Side chains against a helical surface of the 50S ribosomal protein L7ae

The target is the 50S ribosomal protein L7ae from Bacillota, possibly one domain of it, and the binder is a minibinder of 66 residues. Every structure and every outcome here is computed, not measured, so whether any of these designs really binds is unknown.

Target sequence: MNSGALWMASKVANTLGLAKRAGFVLVGSKMMDGIRTRKLSAVILATDASERTKKVVNDKCRYYEIPCYEHLSMPELSSALGFSHIAAVGITDEGFAKLAAASIEMR
Starting binder sequence: MTKAELQARVHGHQREYLEFMERLGKAAIRKGMSEAETQRIGEAQFDKLQRNILAAIVQYEREQAQ

Predicted starting complex, target first:
């Protein structure tokens, strides 16, 4: 592991927090609605989400052609966004989605 | 400032960052820059992007609290 990979992982979590405060994230039922209406640019799915949750989210994202990335644990995702016990987050902003995807894929 | 105006400011910062990173990548190839130097410059620019976005958010939140 190099410092660049650790820097990117930390920066992804911080960026998600900023995205939420700027009004660019959806969670829970609003996220699921966002998938169906194709208003999301990406979904971040927690690496330790239940297999049932992963299947539901991945199946929906595949059907509606929304990029879905498994990144961050549930504690990390929940802490970054100030929610309790979330397993996934939808990003409505193309700019944040591109930055998050690039950071996740570069490790 | 409205939420829409905040989001537009954020988009402006994101666009400037992405354009900078494209120029950095081209310059790195053209000048033979090391991966470490290129990463350092990119990380500094990303930190600047985050500070700029945070500043816009803080301004918006302060105005909403009045």
């Amino acid at each position: 592991m190099n410092s660049g990979a650790l820097w990117m992982a930390s920066k992804v979590a911080n960026t998600l927090g900023l995205a939420k405060r700027a009004g660019f994230v959806l969670v829970g039922s609003k996220m699921m609605d966002g998938i169906r209406t194709r208003k999301l640019s990406a979904v971040i799915l927690a690496t330790d989400a239940s297999e049932r949750t992963k299947k539901v989210v991945n199946d929906k994202c595949r059907y509606y052609e929304i990029p879905c990335y498994e990144h961050l644990s549930m504690p990390e995702l929940s802490s970054a966004l100030g929610f309790s016990h979330i397993a996934a987050v939808g990003i409505t902003d193309e700019g944040f989605a591109k930055l998050a995807a690039a950071s996740i894929e570069m490790r | 400032m409205t939420k829409a105006e905040l989001q537009a400011r954020v988009h402006g910062h994101q666009r400037e960052y992405l354009e900078f990173m494209e120029r950095l990548g081209k310059a790195a190839i053209r000048k033979g820059m090391s991966e470490a130097e290129t990463q350092r410059i990119g990380e500094a620019q990303f930190d600047k992007l985050q500070r700029n976005i945070l500043a816009a958010i803080v301004q918006y939140e302060r105005e909403q609290a009045q």

The chemical problem is one of mixed neighbors. The target surface facing the binder has greasy side chains (Trp7, Leu18, Phe24, Phe96, Leu99), basic ones (Lys11, Arg21), an acid (Asp93) and small polar ones (Asn14, Thr15), all close together. A binder has to offer each of them a suitable partner from the same few helical turns.

The starting design meets this surface with two helices. On helix 1, the binder's Leu6 lies against the target's Ala22, Gln7 and His11 reach Phe24, Val10 covers Phe96, Gln14 and His11 hydrogen-bond to Asp93, and Tyr17 rests on Leu99. On helix 2, Glu43 and Phe46 meet Trp7, Asp47 forms a salt bridge with Lys11, Gln50 hydrogen-bonds around Lys11, Asn14 and Thr15, Ile53, Leu54 and Ile57 cover the target's Leu18, and Glu61 forms a salt bridge with Arg21.

In what follows, a replacement such as Q7E turns the binder's Gln7 into Glu, and a plus sign joins replacements made together. Each trial starts from the parent, the best design so far.

Trial 1. The parent is the starting design, and the replacements are Q7E + Y17F, both on helix 1. Gln7 uses its side chain to hydrogen-bond to the backbone of the target's Ala22 and also lies against Phe24. Tyr17 rests on Leu99. What happens when the first gains a negative charge and the second loses its hydroxyl?

Result: the pair is predicted to destabilize the complex, and the parent stays. Glu7 still touches Phe24 but no longer hydrogen-bonds to Ala22, while the binder's Lys3 picks up a hydrogen bond to that same backbone. Phe17 keeps its place on Leu99. The lost Gln7 hydrogen bond may contribute, but the trial cannot divide the effect between the two replacements.

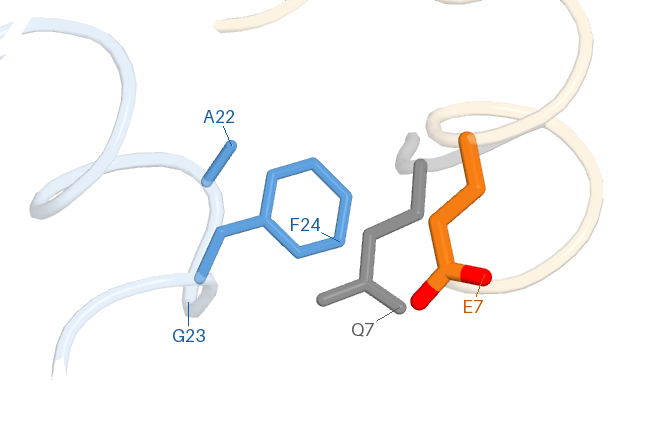
Q7E near the target's Ala22, Gly23 and Phe24, with the old side chain in gray, the new one in orange and the target's residues in blue. Throughout, dashed lines are the polar contacts of just the one model drawn; the text counts only contacts that most of the models share.

Trial 2. The replacement is E43R, at the start of the interface on helix 2. In the parent, Glu43 lies against the target's Trp7. Can a longer side chain of opposite charge do better there?

Result: no; E43R is predicted to destabilize the complex, and the parent is unchanged. Arg43 still lies against Trp7 and even adds a hydrogen bond to the backbone of Arg107. The contacts therefore do not explain the loss, though placing a positive charge near the basic Arg107 is one possible cause.

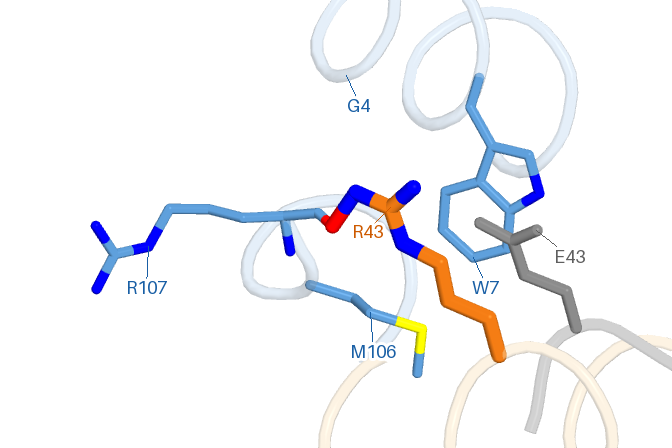
E43R with the target's Gly4, Trp7, Met106 and Arg107.

Trial 3. The replacement is Y17L. Tyr17 on helix 1 rests its ring on the target's Leu99. Is a smaller, purely nonpolar side chain enough for this leucine?

Result: Y17L is predicted to destabilize the complex, so Tyr17 remains in the parent. Leu17 keeps no lasting contact with the target. Elsewhere, the binder's Gln39 gains a hydrogen bond to Ser3 and Glu43 gains one to Trp7, but these do not make up the difference. The likely reason is size: leucine is too small to replace the aromatic ring over Leu99.

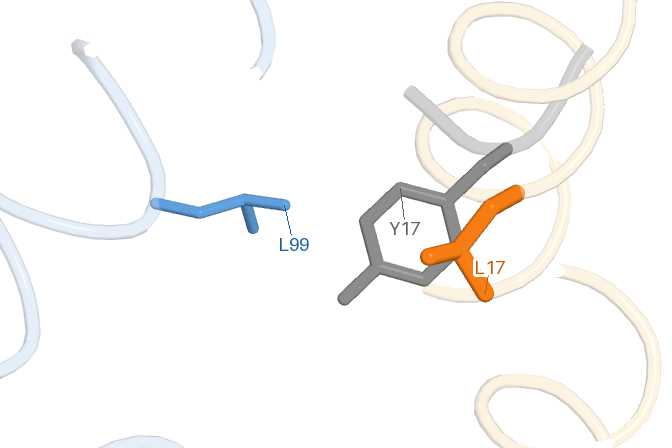
Y17L beside the target's Leu99.

Trial 4. The replacement is Q50L, in the middle of helix 2. Gln50 is busy: its side chain hydrogen-bonds to the backbone of Lys11 and to Asn14 and Thr15, and it also lies against the target's Leu18. Leucine can keep only the last kind of contact. Does the complex suffer?

Result: on the contrary, Q50L is predicted to stabilize the complex, and by a large margin. It becomes the new parent. Leu50 gives up all of those hydrogen bonds and keeps its contact with Leu18. Around it, Glu43 moves from Trp7 to Met106, and Phe46 also leaves Trp7. A reasonable inference is that a nonpolar side chain suits this spot beside Leu18 better than an amide that must give up water to sit there.

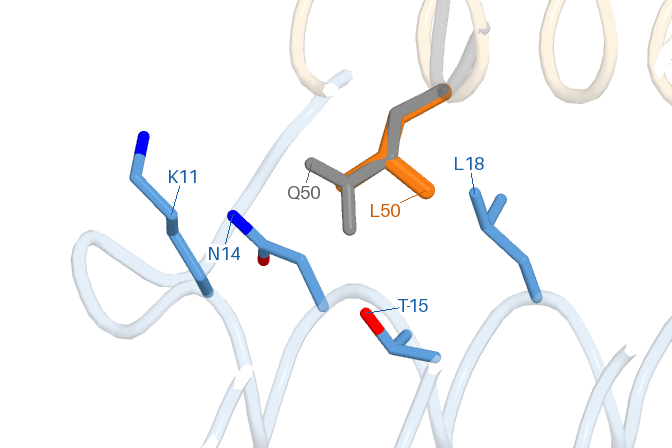
Q50L with the target's Lys11, Asn14, Thr15 and Leu18, the old binder laid onto the new pose.

Trial 5. The replacements are Y17V + I53V, one on each helix. Tyr17 rests on the target's Leu99, and Ile53 fills space between Leu18 and Phe96. How does the interface take two smaller side chains at once?

Result: this pair is predicted to destabilize the complex strongly, and the parent stays. Val17 loses Leu99, Val53 keeps Leu18 but loses Phe96, and the whole binder shifts its pose. Gln7 loses its hydrogen bond to the backbone of Ala22, Gln14 loses the one to Asp93, and Glu43 returns to Trp7. Lost nonpolar bulk fits the result, though the share of each replacement is not known.

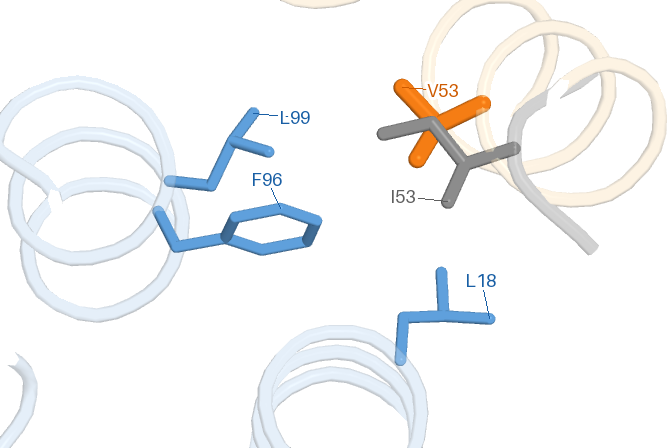
I53V with the target's Leu18, Phe96 and Leu99.

Trial 6. The replacements are K3L + L18F, both on helix 1. Lys3 has only marginal contact with the target's Ala22 and Gly23. The binder's Leu18, next to Tyr17, has no lasting contact with the target at all. What can a nonpolar side chain at the first position and a larger, aromatic one at the second add?

Result: the pair is predicted to stabilize the complex, and it is carried forward as the new parent. Leu3 still only grazes Ala22, whereas Phe18 now lies against Lys98 and Leu99. The larger aromatic side chain gives helix 1 a contact that leucine did not, which probably helps, but the two replacements were not separated.

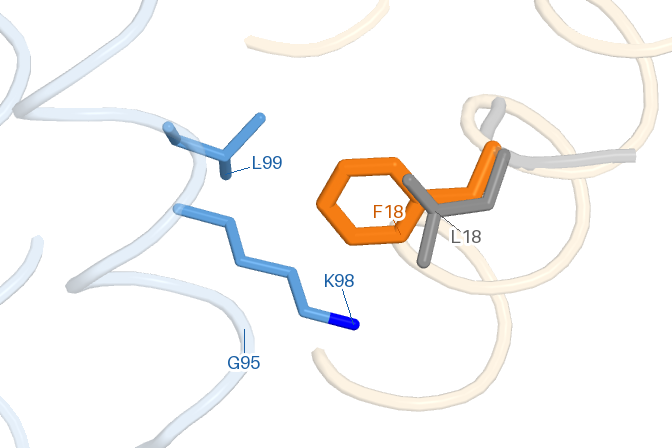
L18F with the target's Gly95, Lys98 and Leu99.

Trial 7. The replacement is L49V, on helix 2. In the parent, Leu49 lies against the target's Leu99, a residue that Tyr17, Phe18, Gln14 and Phe46 also touch. Does trimming one of these neighbors matter?

Result: L49V is predicted to leave the stability of the complex about the same, and the parent is kept. Val49 has only a marginal contact with Leu99, and Gln14 loses its own contact there. Other side chains still cover Leu99, which may be why the smaller residue is tolerated.

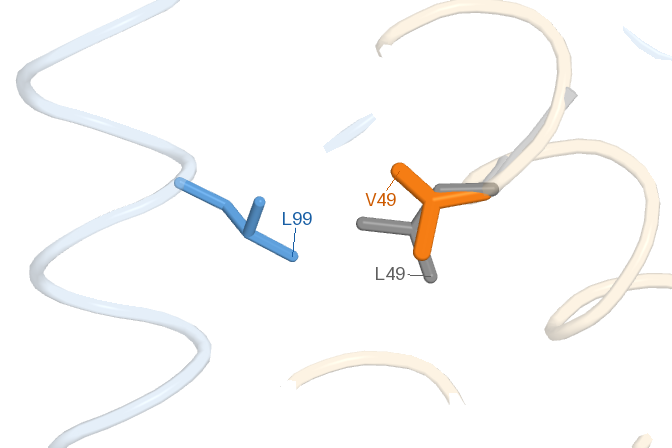
L49V beside the target's Leu99.

Trial 8. The replacement is F46V, also on helix 2. Phe46 spans a wide patch of the target: Lys11, Leu99, Ser103 and Met106. Can valine hold this patch?

Result: it cannot, by this prediction; F46V is predicted to destabilize the complex, and Phe46 stays in the parent. Val46 reaches only Lys11. Gln14 also loses Leu99, and the binder's Leu54 loses the target's Leu6. The simplest reading is that valine is too small to cover what the phenyl ring covered.

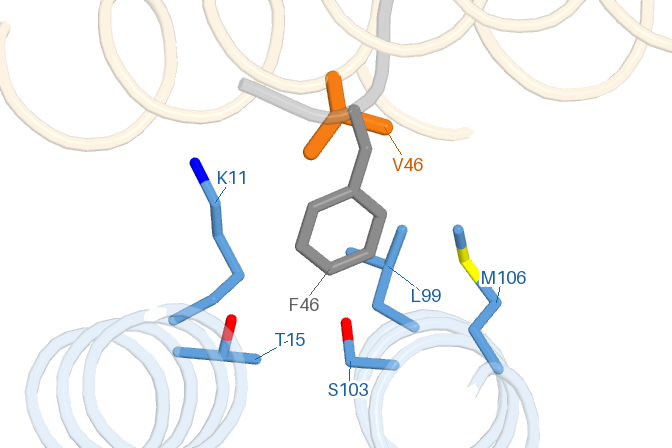
F46V with the target's Lys11, Thr15, Leu99, Ser103 and Met106.

Trial 9. The replacement is L3I, near the start of helix 1. Leu3 has a marginal contact with the target's Ala22. Does the shape of a hydrophobic side chain count at this edge?

Result: L3I is predicted to neither stabilize nor destabilize the complex noticeably, so the parent does not change. Ile3 grazes Ala22 just as Leu3 did. With the two side chains so alike in size and polarity, and so little contact at stake, a flat outcome is unsurprising.

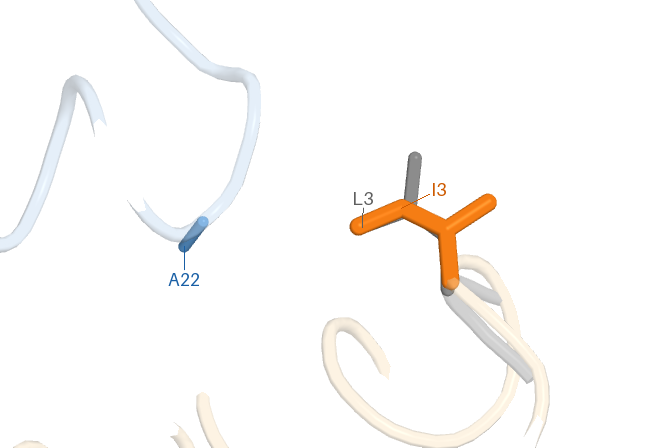
L3I beside the target's Ala22.

Trial 10. The replacements are L6G + E61R. The binder's Leu6, on helix 1, lies against the target's Ala22. Glu61, far along helix 2, forms a salt bridge with Arg21. What follows when one side chain is removed and the other reverses its charge?

Result: the complex is predicted to be strongly destabilized, and the parent stays. Gly6 has no side chain to offer Ala22, Arg61 sets a positive charge close to the positive Arg21, and His11 loses its contact with Phe24. Lost nonpolar contact and charge repulsion could both contribute; the trial does not say how much each costs.

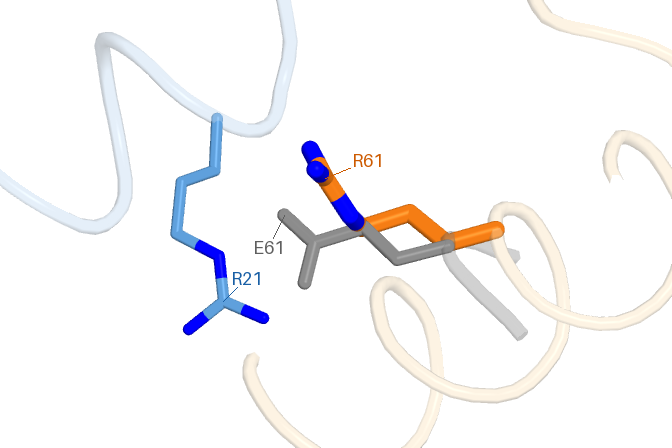
E61R beside the target's Arg21.

Trial 11. The replacements are V10I + Q14E, one turn apart on helix 1. Val10 covers the target's Phe96. Gln14 hydrogen-bonds to Asp93 and lies against Gly95 and Leu99. Can a slightly larger hydrophobe and a charged cousin of glutamine improve this stretch?

Result: together they are predicted to destabilize the complex, so neither is kept. Ile10 gains Phe24 while holding Phe96. Glu14 keeps Gly95 and hydrogen-bonds to the backbone of Phe96, but it loses Leu99 and brings a negative charge close to the negative Asp93. Elsewhere, the binder's Leu54 loses the target's Leu6. Repulsion between the two acids is a likely part of the cost, although V10I was not tested apart from it.

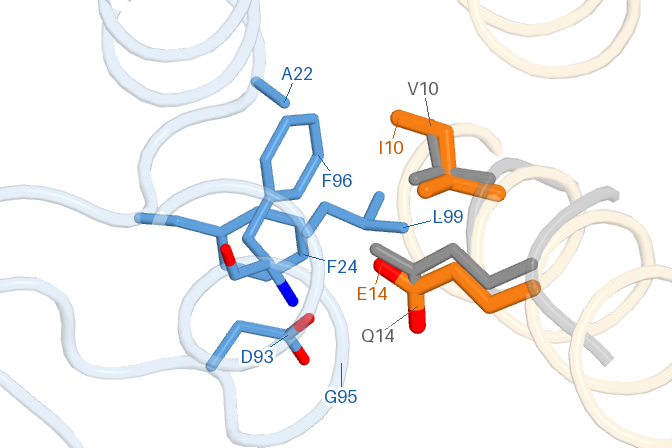
Q14E and V10I with the target's Ala22, Phe24, Asp93, Gly95, Phe96 and Leu99.

Trial 12. The replacements are Y17T + F46Y. Tyr17 rests on the target's Leu99, and Phe46 covers Lys11, Leu99, Ser103 and Met106. One position loses its ring, while the other keeps a ring and gains a hydroxyl. Where does the balance fall?

Result: the pair is predicted to destabilize the complex, and the parent is retained. Thr17 has no lasting contact with the target. Tyr46 keeps Leu99 and Met106 and adds Ala102, but gives up Lys11 and Ser103. Gln14 and Phe18 also lose Leu99, and the binder's Leu54 loses the target's Leu6. Threonine is small and more polar than this greasy spot seems to favor, but F46Y may share in the loss.

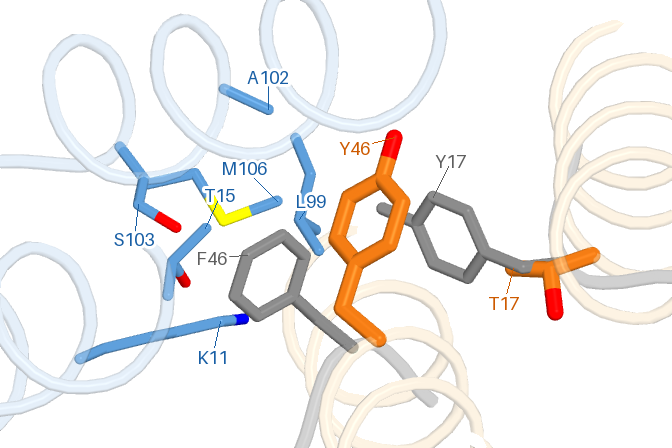
F46Y and Y17T with the target's Lys11, Thr15, Leu99, Ala102, Ser103 and Met106.

Trial 13. The replacement is L54E, on helix 2. The binder's Leu54 lies against the target's Leu6 and Leu18, with the basic Arg21 not far off. Is a charge acceptable in place of this hydrophobe?

Result: L54E is predicted to leave stability about the same, and the parent does not change. Glu54 loses Leu6, keeps Leu18 and forms a salt bridge with Arg21. The new charge pairing may offset the lost nonpolar contact.

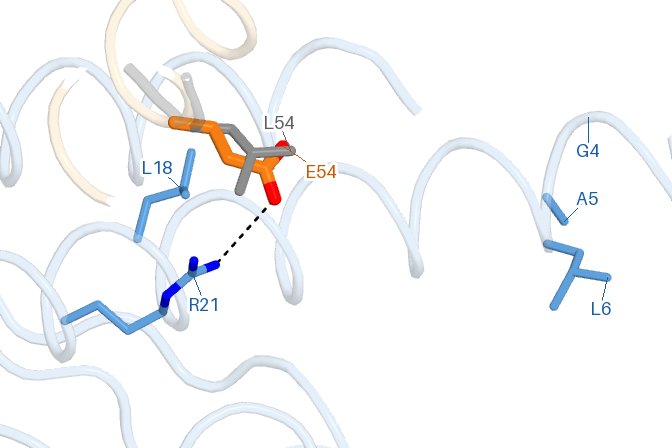
L54E with the target's Gly4, Ala5, Leu6, Leu18 and Arg21.

Trial 14. The replacements are D47W + I57M, both on helix 2. Asp47 forms a salt bridge with the target's Lys11, and Ile57 lies against Leu18 and Arg21. Can a large aromatic ring and a flexible hydrophobe take over?

Result: this pair is predicted to destabilize the complex strongly, and the parent stands. Trp47 lies against Trp7 and Lys11, and Met57 keeps Leu18 but exchanges Arg21 for Ala22. Glu43 leaves Met106 and forms a salt bridge with Lys11 in place of Asp47's, while His11 loses Phe24. Since that charge pairing is partly replaced, the contacts do not fully explain so large a drop, nor do they show which replacement is to blame.

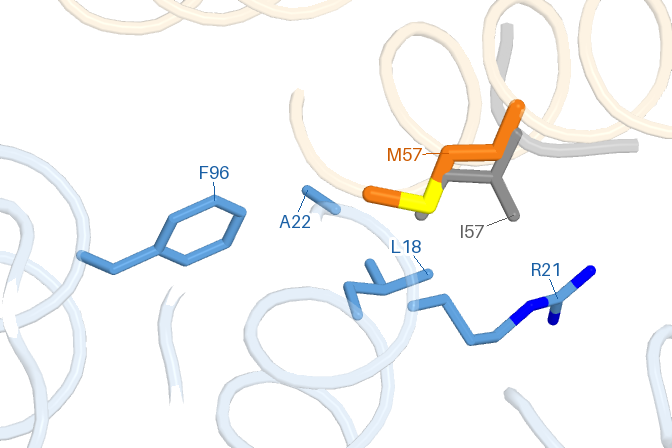
I57M with the target's Leu18, Arg21, Ala22 and Phe96.

Trial 15. The replacement is L54A, at a position already seen with glutamate. The binder's Leu54 touches the target's Leu6 and Leu18. What if almost the whole side chain goes?

Result: again the complex is predicted to be about as stable as before, and the parent remains. Ala54 has only a marginal contact with Leu18 and none with Leu6. The contact made by Leu54 therefore seems to contribute little, perhaps because neighboring residues still cover Leu18.

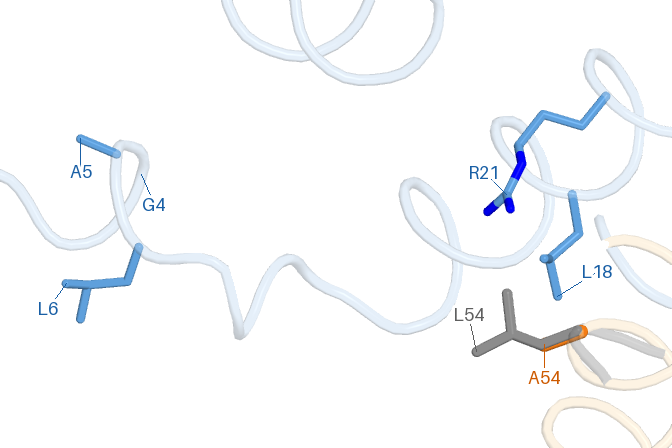
L54A with the target's Gly4, Ala5, Leu6, Leu18 and Arg21.

Trial 16. The replacement is L49M. Leu49 lies against the target's Leu99, and methionine is similar in size but more flexible. Does the difference register?

Result: L49M is predicted to have no clear effect on stability, and the parent is kept. Met49 lies against Leu99 as Leu49 did. One nonpolar side chain stands in for another of similar bulk.

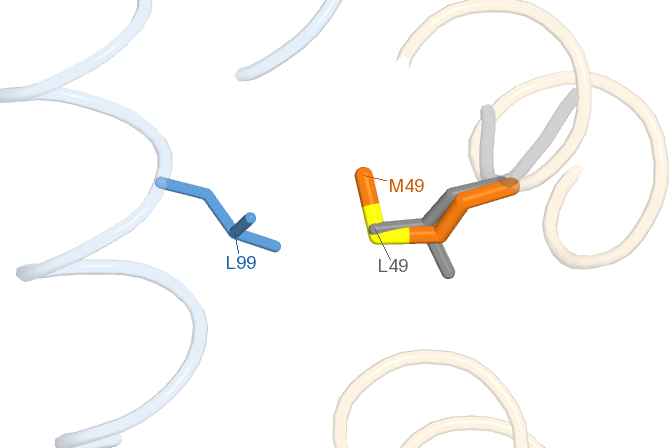
L49M beside the target's Leu99.

Trial 17. The replacements are Q14N + V58T. Gln14 on helix 1 hydrogen-bonds to the target's Asp93 and lies against Gly95 and Leu99. Val58 on helix 2 has a marginal contact with Arg21. Is a shorter amide, along with a more polar side chain at the edge, good enough?

Result: the two are predicted to destabilize the complex strongly, and the parent stays. Asn14 hydrogen-bonds to the backbone of Gly95 but loses Asp93 and Leu99. Thr58 touches Arg21 as slightly as Val58 did. Nearby, His11 loses both Phe24 and Asp93, and Gln7 trades the backbone of Ala22 for Asp93; Leu3 gains Phe24 and Phe18 gains Ala102. The shorter reach of asparagine is a plausible cause, but V58T is not ruled out.

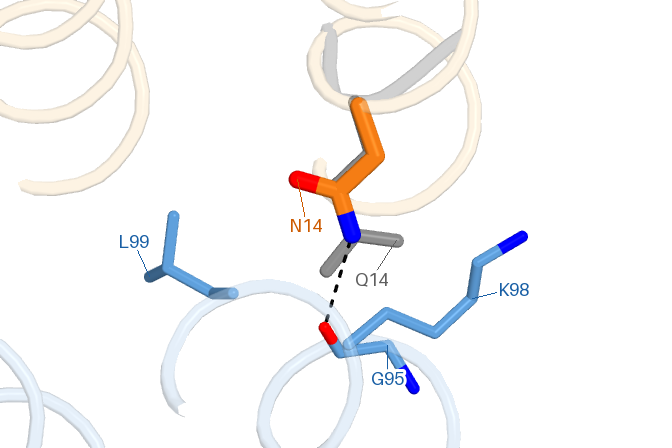
Q14N with the target's Gly95, Lys98 and Leu99, the old binder laid onto the new pose.

Trial 18. The replacement is L3F. Leu3 only grazes the target's Ala22. Does a large aromatic side chain make more of this edge?

Result: L3F is predicted to leave stability about the same, so the parent is not replaced. Phe3 does make fuller contact, lying against Ala22 and Gly23. More contact brings no predicted gain here, and the contacts alone do not say why.

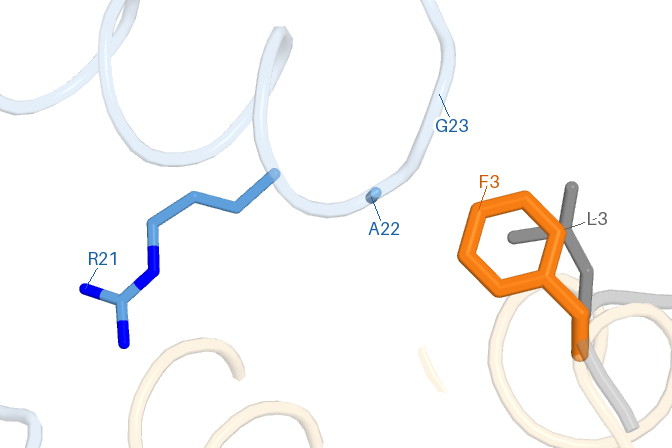
L3F with the target's Arg21, Ala22 and Gly23.

The best design is therefore the parent set in trial 6: the starting design with K3L, L18F and Q50L. It is predicted to be far more stable in complex with the target than the starting design.

Final binder sequence: MTLAELQARVHGHQREYFEFMERLGKAAIRKGMSEAETQRIGEAQFDKLLRNILAAIVQYEREQAQ

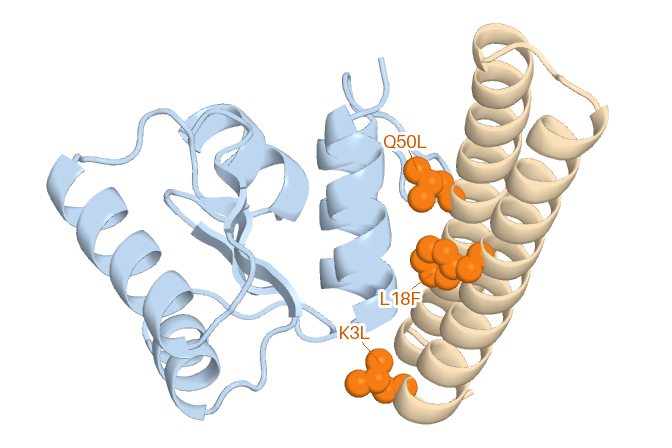
The whole final complex, with the target in pale blue, the binder in pale orange and the side chains that differ from the start as orange spheres.

What do the predictions favor at this site? Above all, nonpolar side chains of the right size over the target's greasy patches. Position 50 gives the clearest lesson: beside the target's Leu18, leucine is favored over a glutamine with several hydrogen bonds, so more hydrogen bonds do not always mean a better predicted complex. Position 46 wants a broad phenyl ring across Lys11, Leu99, Ser103 and Met106; valine alone is worse, and tyrosine is tested only alongside Y17T. Position 17 wants an aromatic ring on Leu99. Leucine alone is worse there, valine and threonine fail in pairs, and phenylalanine remains unsettled because it came with Q7E. Phenylalanine at position 18 probably helps by reaching Lys98 and Leu99, though it arrived with K3L.

Charge and polarity matter around these patches. The predictions favor glutamate over arginine at position 43. Glutamine at position 14, facing Asp93, appears better than glutamate or asparagine, but both of those were tested with a partner. The same caution applies to keeping Gln7 by Ala22, Asp47 by Lys11 and Glu61 by Arg21, and to keeping the nonpolar Leu6, Ile53 and Ile57.

Some positions are forgiving. Position 49 accepts leucine, valine or methionine, position 54 accepts leucine, alanine or glutamate, and position 3 accepts leucine, isoleucine or phenylalanine. What to avoid is shrinking the rings at positions 17 and 46, putting a positive charge at position 43 and, with less certainty, setting like charges against Asp93 or Arg21.